User: My target is a NIPSNAP domain-containing protein from Chloroflexota, possibly one domain of it: MPPPTGDLLAGQSADIYFPAPFNDNSISGDHGPFFELRTYTYATGQTPEVIDTWGAAIEKRKKLSPFIGAWYTELGGLNKWAHMWGYSSLEDRERVRKEAVAAGIWPPKGAPAPRTQESKLSNPFPFSPLR

The starting minibinder is: SSRSEVDVAVIIDSDDEDDDDEIVVVRAPSGRRVPADLDEEEVASALSRVPKGKRILIILHLTFRN

Predicted complex (target, then binder):
Amino acid sequence: MPPPTGDLLAGQSADIYFPAPFNDNSISGDHGPFFELRTYTYATGQTPEVIDTWGAAIEKRKKLSPFIGAWYTELGGLNKWAHMWGYSSLEDRERVRKEAVAAGIWPPKGAPAPRTQESKLSNPFPFSPLR
Amino acid sequence: SSRSEVDVAVIIDSDDEDDDDEIVVVRAPSGRRVPADLDEEEVASALSRVPKGKRILIILHLTFRN
């Protein structure tokens, strides 16, 4: 079916995020089928503290659900932080997130509060090695 | 007219050892394929700046007009 007449690309921009030092080197395999991407903005200069506080907490947290990665912007639109997690279901996501908070594993202690945050849930494209 | 917004997440491996680990996470309107229009020079420059074996994330923010 062709798109409606108004389904024209009207705008495009890109943010390029660099990997946090604690990211794993391999993320292929069965980690889904649901993936959550969370994106944050921070005040200028807060990203190093975000990296440090996350690094201190990530090893315990990633035992609860697949950690795909965390990334920060380096050039242009600075002060952005993104991280991605895999879940087997939406119910699994709720359970894992509540468990992490109740156990005192998450959020990372001392992490700066973001100015903004967004959460998006999606499945990968069929050609993605991440599933 | 109305607008729709789509985010396309692309994860690209900085390792140049013939790695096929480009991963795309899409939030898109049902039934629509999202174009991937990446600046190859900008991507290559970013990849050259990361440690071997690490991955960059690119988020494309697309706006469509009905």

How does it sit?

Model: The binder's fourth strand pairs with the target's strand, with backbone hydrogen bonds running from binder L57 to R65 and from target Y17 to L8. The binder's helix lies against target I16 and F18, while binder I11 touches target I27, W71 and M84. All structures and outcomes here are model predictions, untested by experiment.

User: With that as the baseline, what do L57→I and L62→D do?

Model: Predicted binding is reduced. In the fourth strand, I57 keeps leucine's contacts with target Y17 and W71. D62 still touches target L9 but trades packing on Q12 for a hydrogen bond. A charge beside leucine may be costly, though neither substitution is isolated.

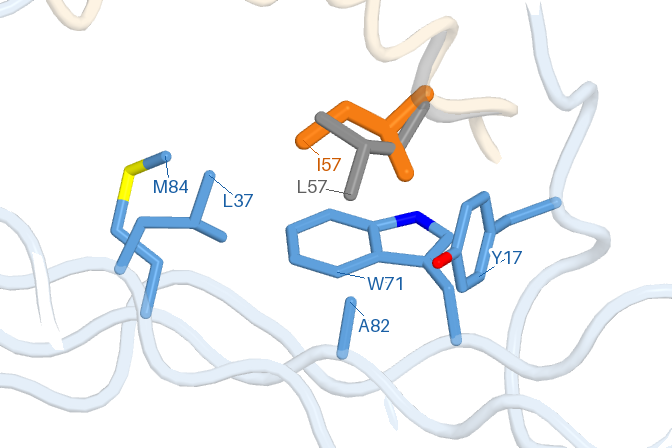
L57→I near target Y17 and W71, with the old side chain gray, the new one orange and target residues blue. Dashes in these pictures mark polar contacts in a single prediction; the description keeps to bonds found in a majority of the models.

User: What about G53→Q and F64→R?

Model: This variant is predicted to bind worse. F64 rests on target L8 and L9, which arginine only grazes, so lost hydrophobic contact is a plausible cause. Loop residue 53 makes little contact either way, but the helix also loses its packing on target I16 and part of that on F18.

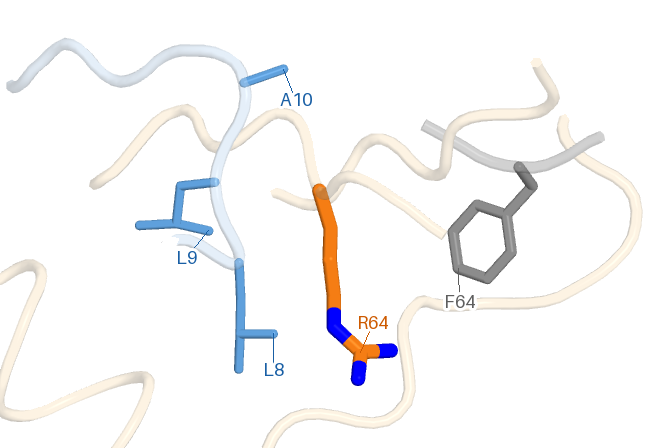
F64→R beside target L8, L9 and A10, with the old binder overlaid on the new pose.

User: And D7→W, V24→K and K54→S?

Model: Predicted binding is essentially unchanged. W7 gives up a salt bridge to target K120 for packing on L37 and K120, and removes a like charge near E118. K24 reaches target F125, while S54 loses hydrogen bonds to target N23 and N25. Gains and losses may cancel.

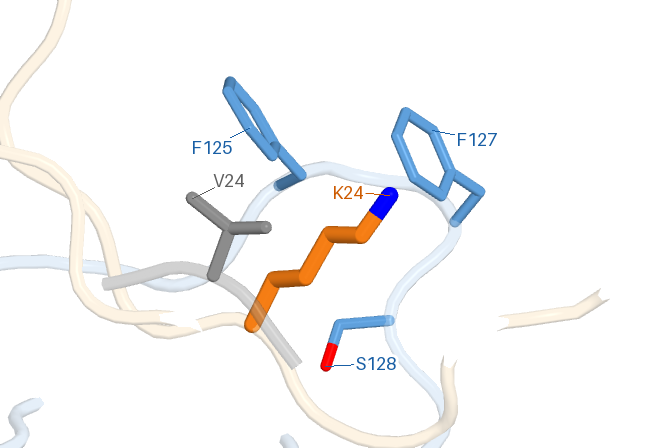
V24→K near target F125, F127 and S128.

User: How do R27→T, K54→R and H61→Y fare?

Model: Together they are expected to hurt. Residue 27 moves from target K120 to L37 and S122, and Y61 adds packing along target S13 to D15. R54, however, loses the loop's hydrogen bonds, and helix contacts thin out. Serine at 54 also loses those bonds without an overall penalty, so the cause is unclear.

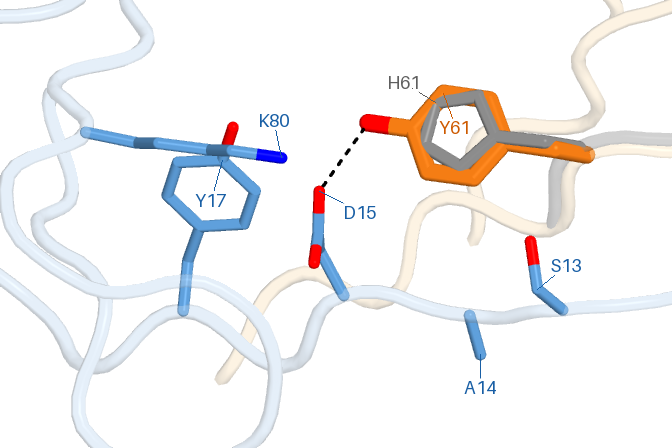
H61→Y beside target S13, A14 and D15.

User: What of R27→N with H61→A?

Model: The prediction barely moves. N27 loses most contact with target K120. A61 drops the hydrogen bond to target D15 but keeps backbone pairing with S13, suggesting that both original side chains are dispensable.

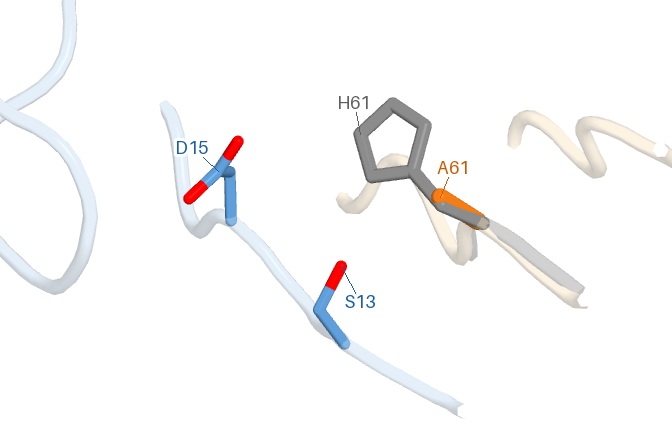
H61→A beside target S13 and D15.

User: Suppose we take V25→T, R32→A and A46→P.

Model: They are predicted to destabilize the complex. Positions 25 and 32 have little target contact before or after. Helix residue 46 leaves target F18 for L75, and the pose shifts. Proline lacks the backbone NH a helix uses, making it a reasonable suspect.

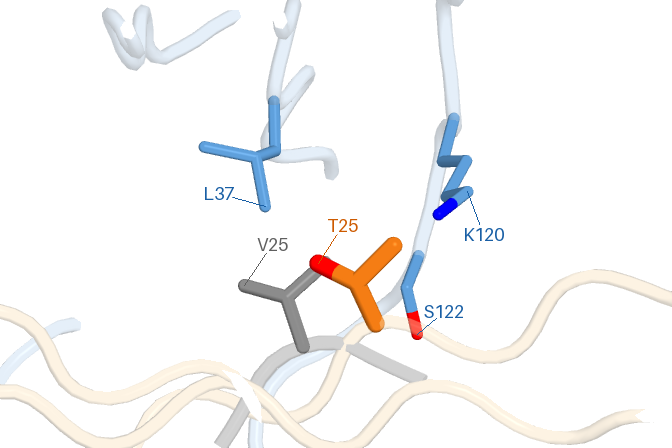
V25→T near target L37, K120 and S122, with the old binder overlaid on the new pose.

User: And R49→K with R65→K?

Model: Predicted binding stays about level. K49 still lies on target F18 but loses the salt bridge to E74, which therefore looks optional. K65 preserves backbone pairing with target L8 and packing on A10.

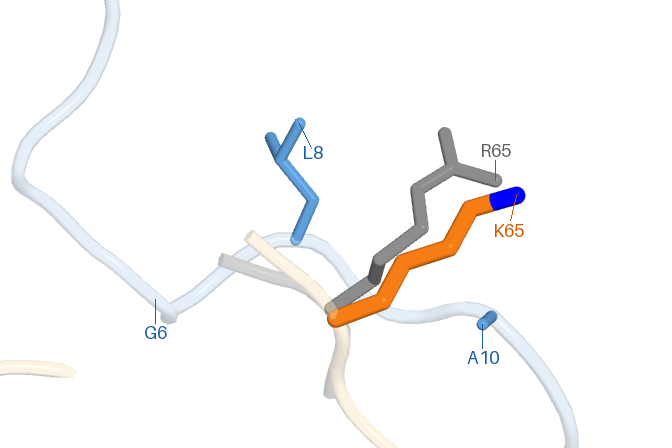
R65→K near target G6, L8 and A10.

User: What happens with R32→Q and L60→Q?

Model: No real change is predicted. Q32 gains a hydrogen bond to target D7, while Q60 loosens leucine's contact with target A14. The starting design remains the baseline.

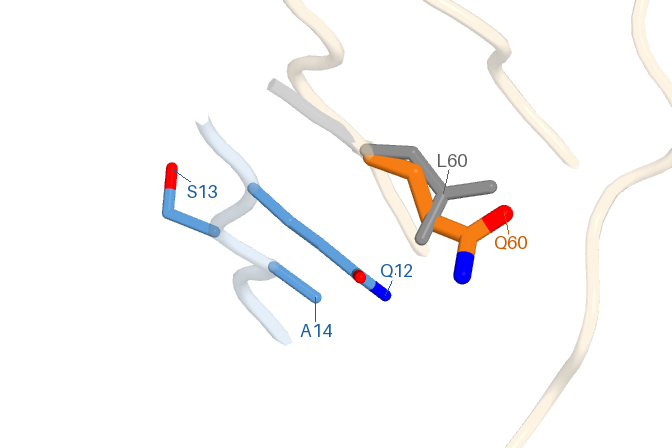
L60→Q beside target Q12, S13 and A14.

User: How about A36→V and I56→L?

Model: Predicted binding is improved, and both substitutions enter the baseline. I56 only brushes the target, whereas L56 settles against its I16 and F18, perhaps because leucine branches farther from the backbone. Residue 36 makes no lasting target contact, but valine suits strands and could support the fold.

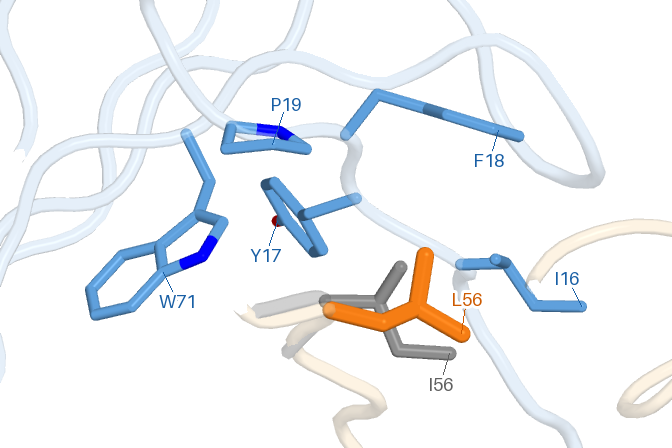
I56→L near target I16, F18 and P19.

User: From there, what do R33→Q and L56→K do?

Model: The pair is expected to hurt. Q33 loses faint contacts with target F125 and F127. K56 packs on target Y17 and F18 rather than I16 and F18, and the helix's contacts rearrange. This greasy patch may accommodate a charge poorly.

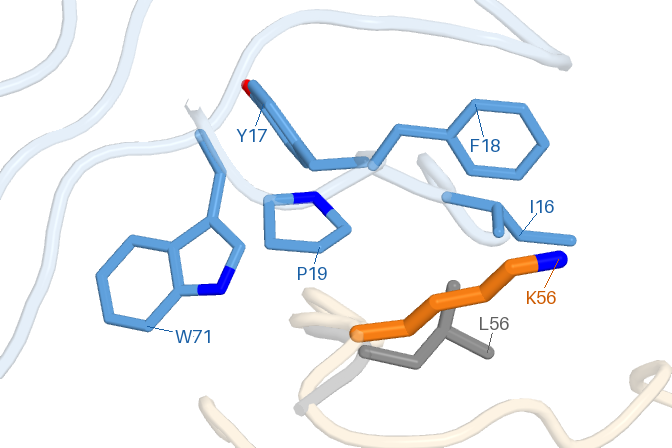
L56→K near target I16, Y17 and F18.

User: And D7→E, I11→L and R32→E?

Model: Predicted binding is roughly unchanged, so the baseline stays. E7 retains the salt bridge to target K120. L11 keeps target W71 but loses M84, and E32 gains a hydrogen bond to target T5.

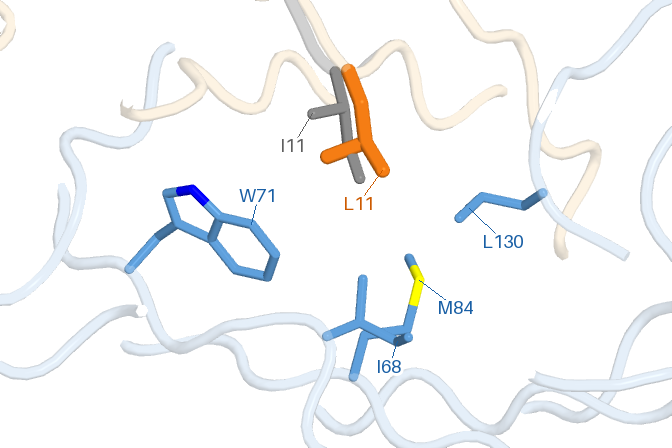
I11→L near target W71 and M84.

User: What about S30→N with I59→L?

Model: This variant is predicted to bind better and becomes the baseline. Loop residue 30 goes from no steady contact to grazing target L8. L59 retains backbone pairing with target D15 and packing on Y17 and L37. Such similar contacts leave the gain unexplained.

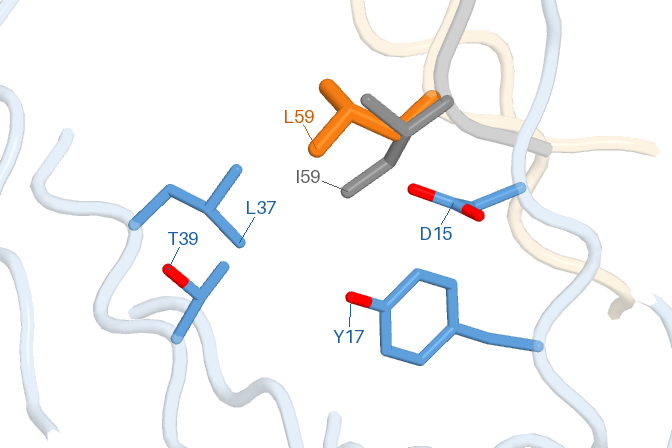
I59→L among target D15, Y17, L37 and T39.

User: How do R32→L and R55→M compare?

Model: Predicted binding is reduced. Residue 32 leaves target L8. M55 keeps the backbone bond to target W71 and packs on S26 and I27, but cannot replace arginine's hydrogen bond to the D24 backbone. That target loop may prefer a long hydrogen-bond donor.

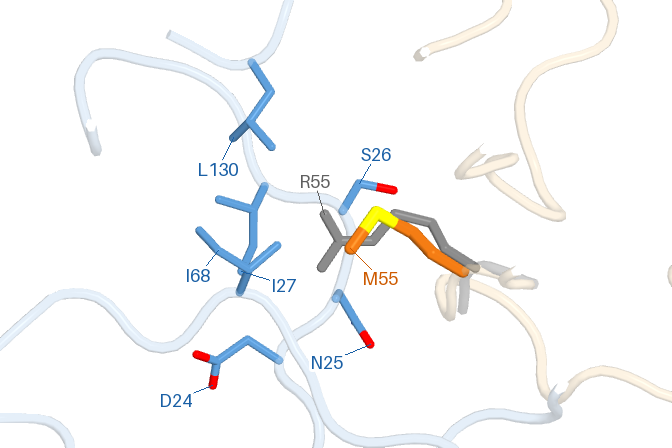
R55→M beside the target loop from D24 to I27.

User: And L59→Q with H61→K?

Model: The predicted effect is about neutral. Q59 exchanges packing on target Y17 and L37 for hydrogen bonds to Y17 and T39, which may compensate. K61 loses the bond to target D15, and both positions keep their backbone pairing.

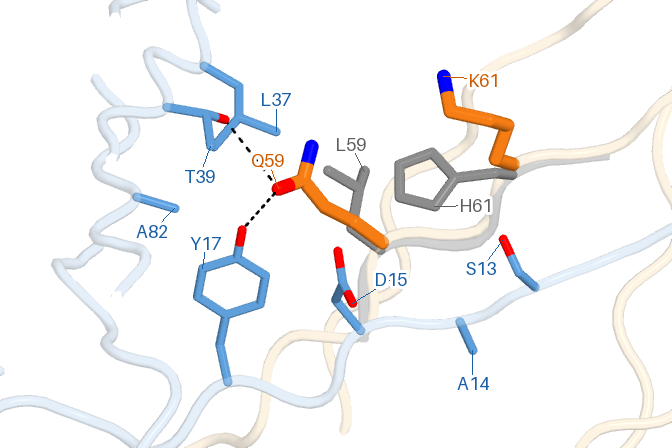
L59→Q and H61→K near target S13, D15, Y17 and T39.

User: What follows from R55→N and L56→M?

Model: The complex is predicted to be destabilized, and the pose shifts. N55 keeps its backbone bond to target W71 but loses D24, perhaps being too short. M56 holds target I16 and loses F18. Either substitution could contribute.

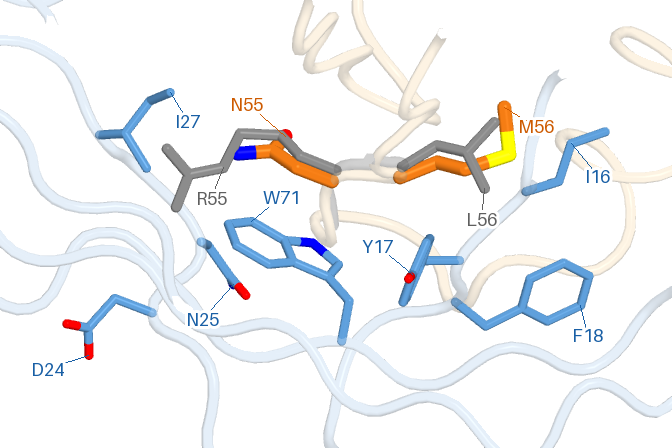
R55→N and L56→M near target I16, F18, D24 and W71.

User: What about A9→L and E42→N?

Model: Predicted binding is much the same, leaving the baseline in place. In the first strand, the larger L9 reaches target L37 and M84, while N42 in the helix largely lets go of target I16.

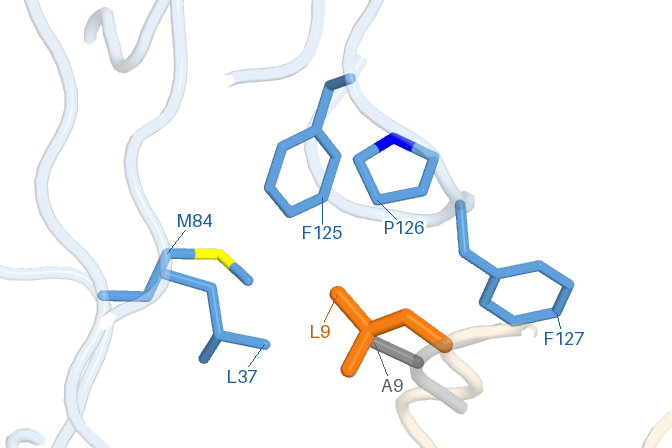
A9→L near target L37, M84 and F127.

User: And R32→E, K54→E and L56→I?

Model: These are expected to help, and all are carried forward. E32 still packs on target L8. E54 keeps target P19 and replaces hydrogen bonds to P21, N23 and N25 with packing on N25. I56 withdraws from target I16 and F18, so leucine's contact there is apparently not essential. Binder R55 switches its hydrogen bond from the target's D24 backbone to I27. These contacts do not clearly explain the gain.

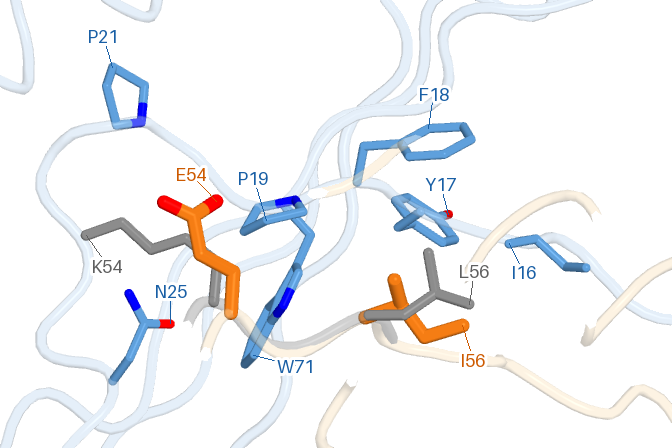
K54→E and L56→I near target I16, F18, P19 and N25.

User: Which design is best overall?

Model: That last variant, which is predicted to bind far better than the start and has a confidently modelled interface. It carries S30→N, R32→E, A36→V, K54→E and I59→L, with residue 56 back to isoleucine.

Its sequence is: SSRSEVDVAVIIDSDDEDDDDEIVVVRAPNGERVPVDLDEEEVASALSRVPKGERILILLHLTFRN

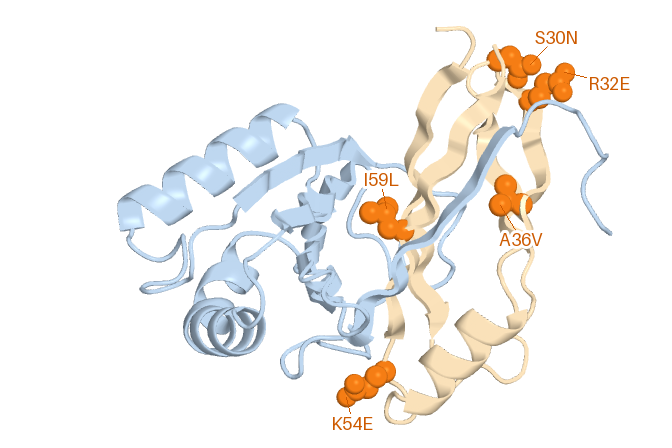
The final complex, with the target pale blue, the binder pale orange and side chains that differ from the start as orange spheres.

User: So what does this target want from a binder?

Model: The predictions favor a strand that pairs with the target from L8 to Y17, through binder positions 57, 59, 61, 63 and 65. They favor hydrophobic side chains at 57 against target Y17 and W71, and at 62 and 64 against target L8 and L9. Binder I11 against target W71 and M84, and a helix covering target I16 and F18, support this pairing.

The best design has arginine at binder 55 bonding to the target's loop backbone, leucine at 59 and glutamate at 32 and 54. Position 56 accepts leucine or isoleucine, 59 tolerates glutamine, and 61 tolerates alanine or lysine.

Variants with a charge at 56, 62 or 64, proline at 46 or a replacement for R55 are all predicted to bind worse. Those substitutions are best avoided, though each comes with other changes, so individual blame remains an inference.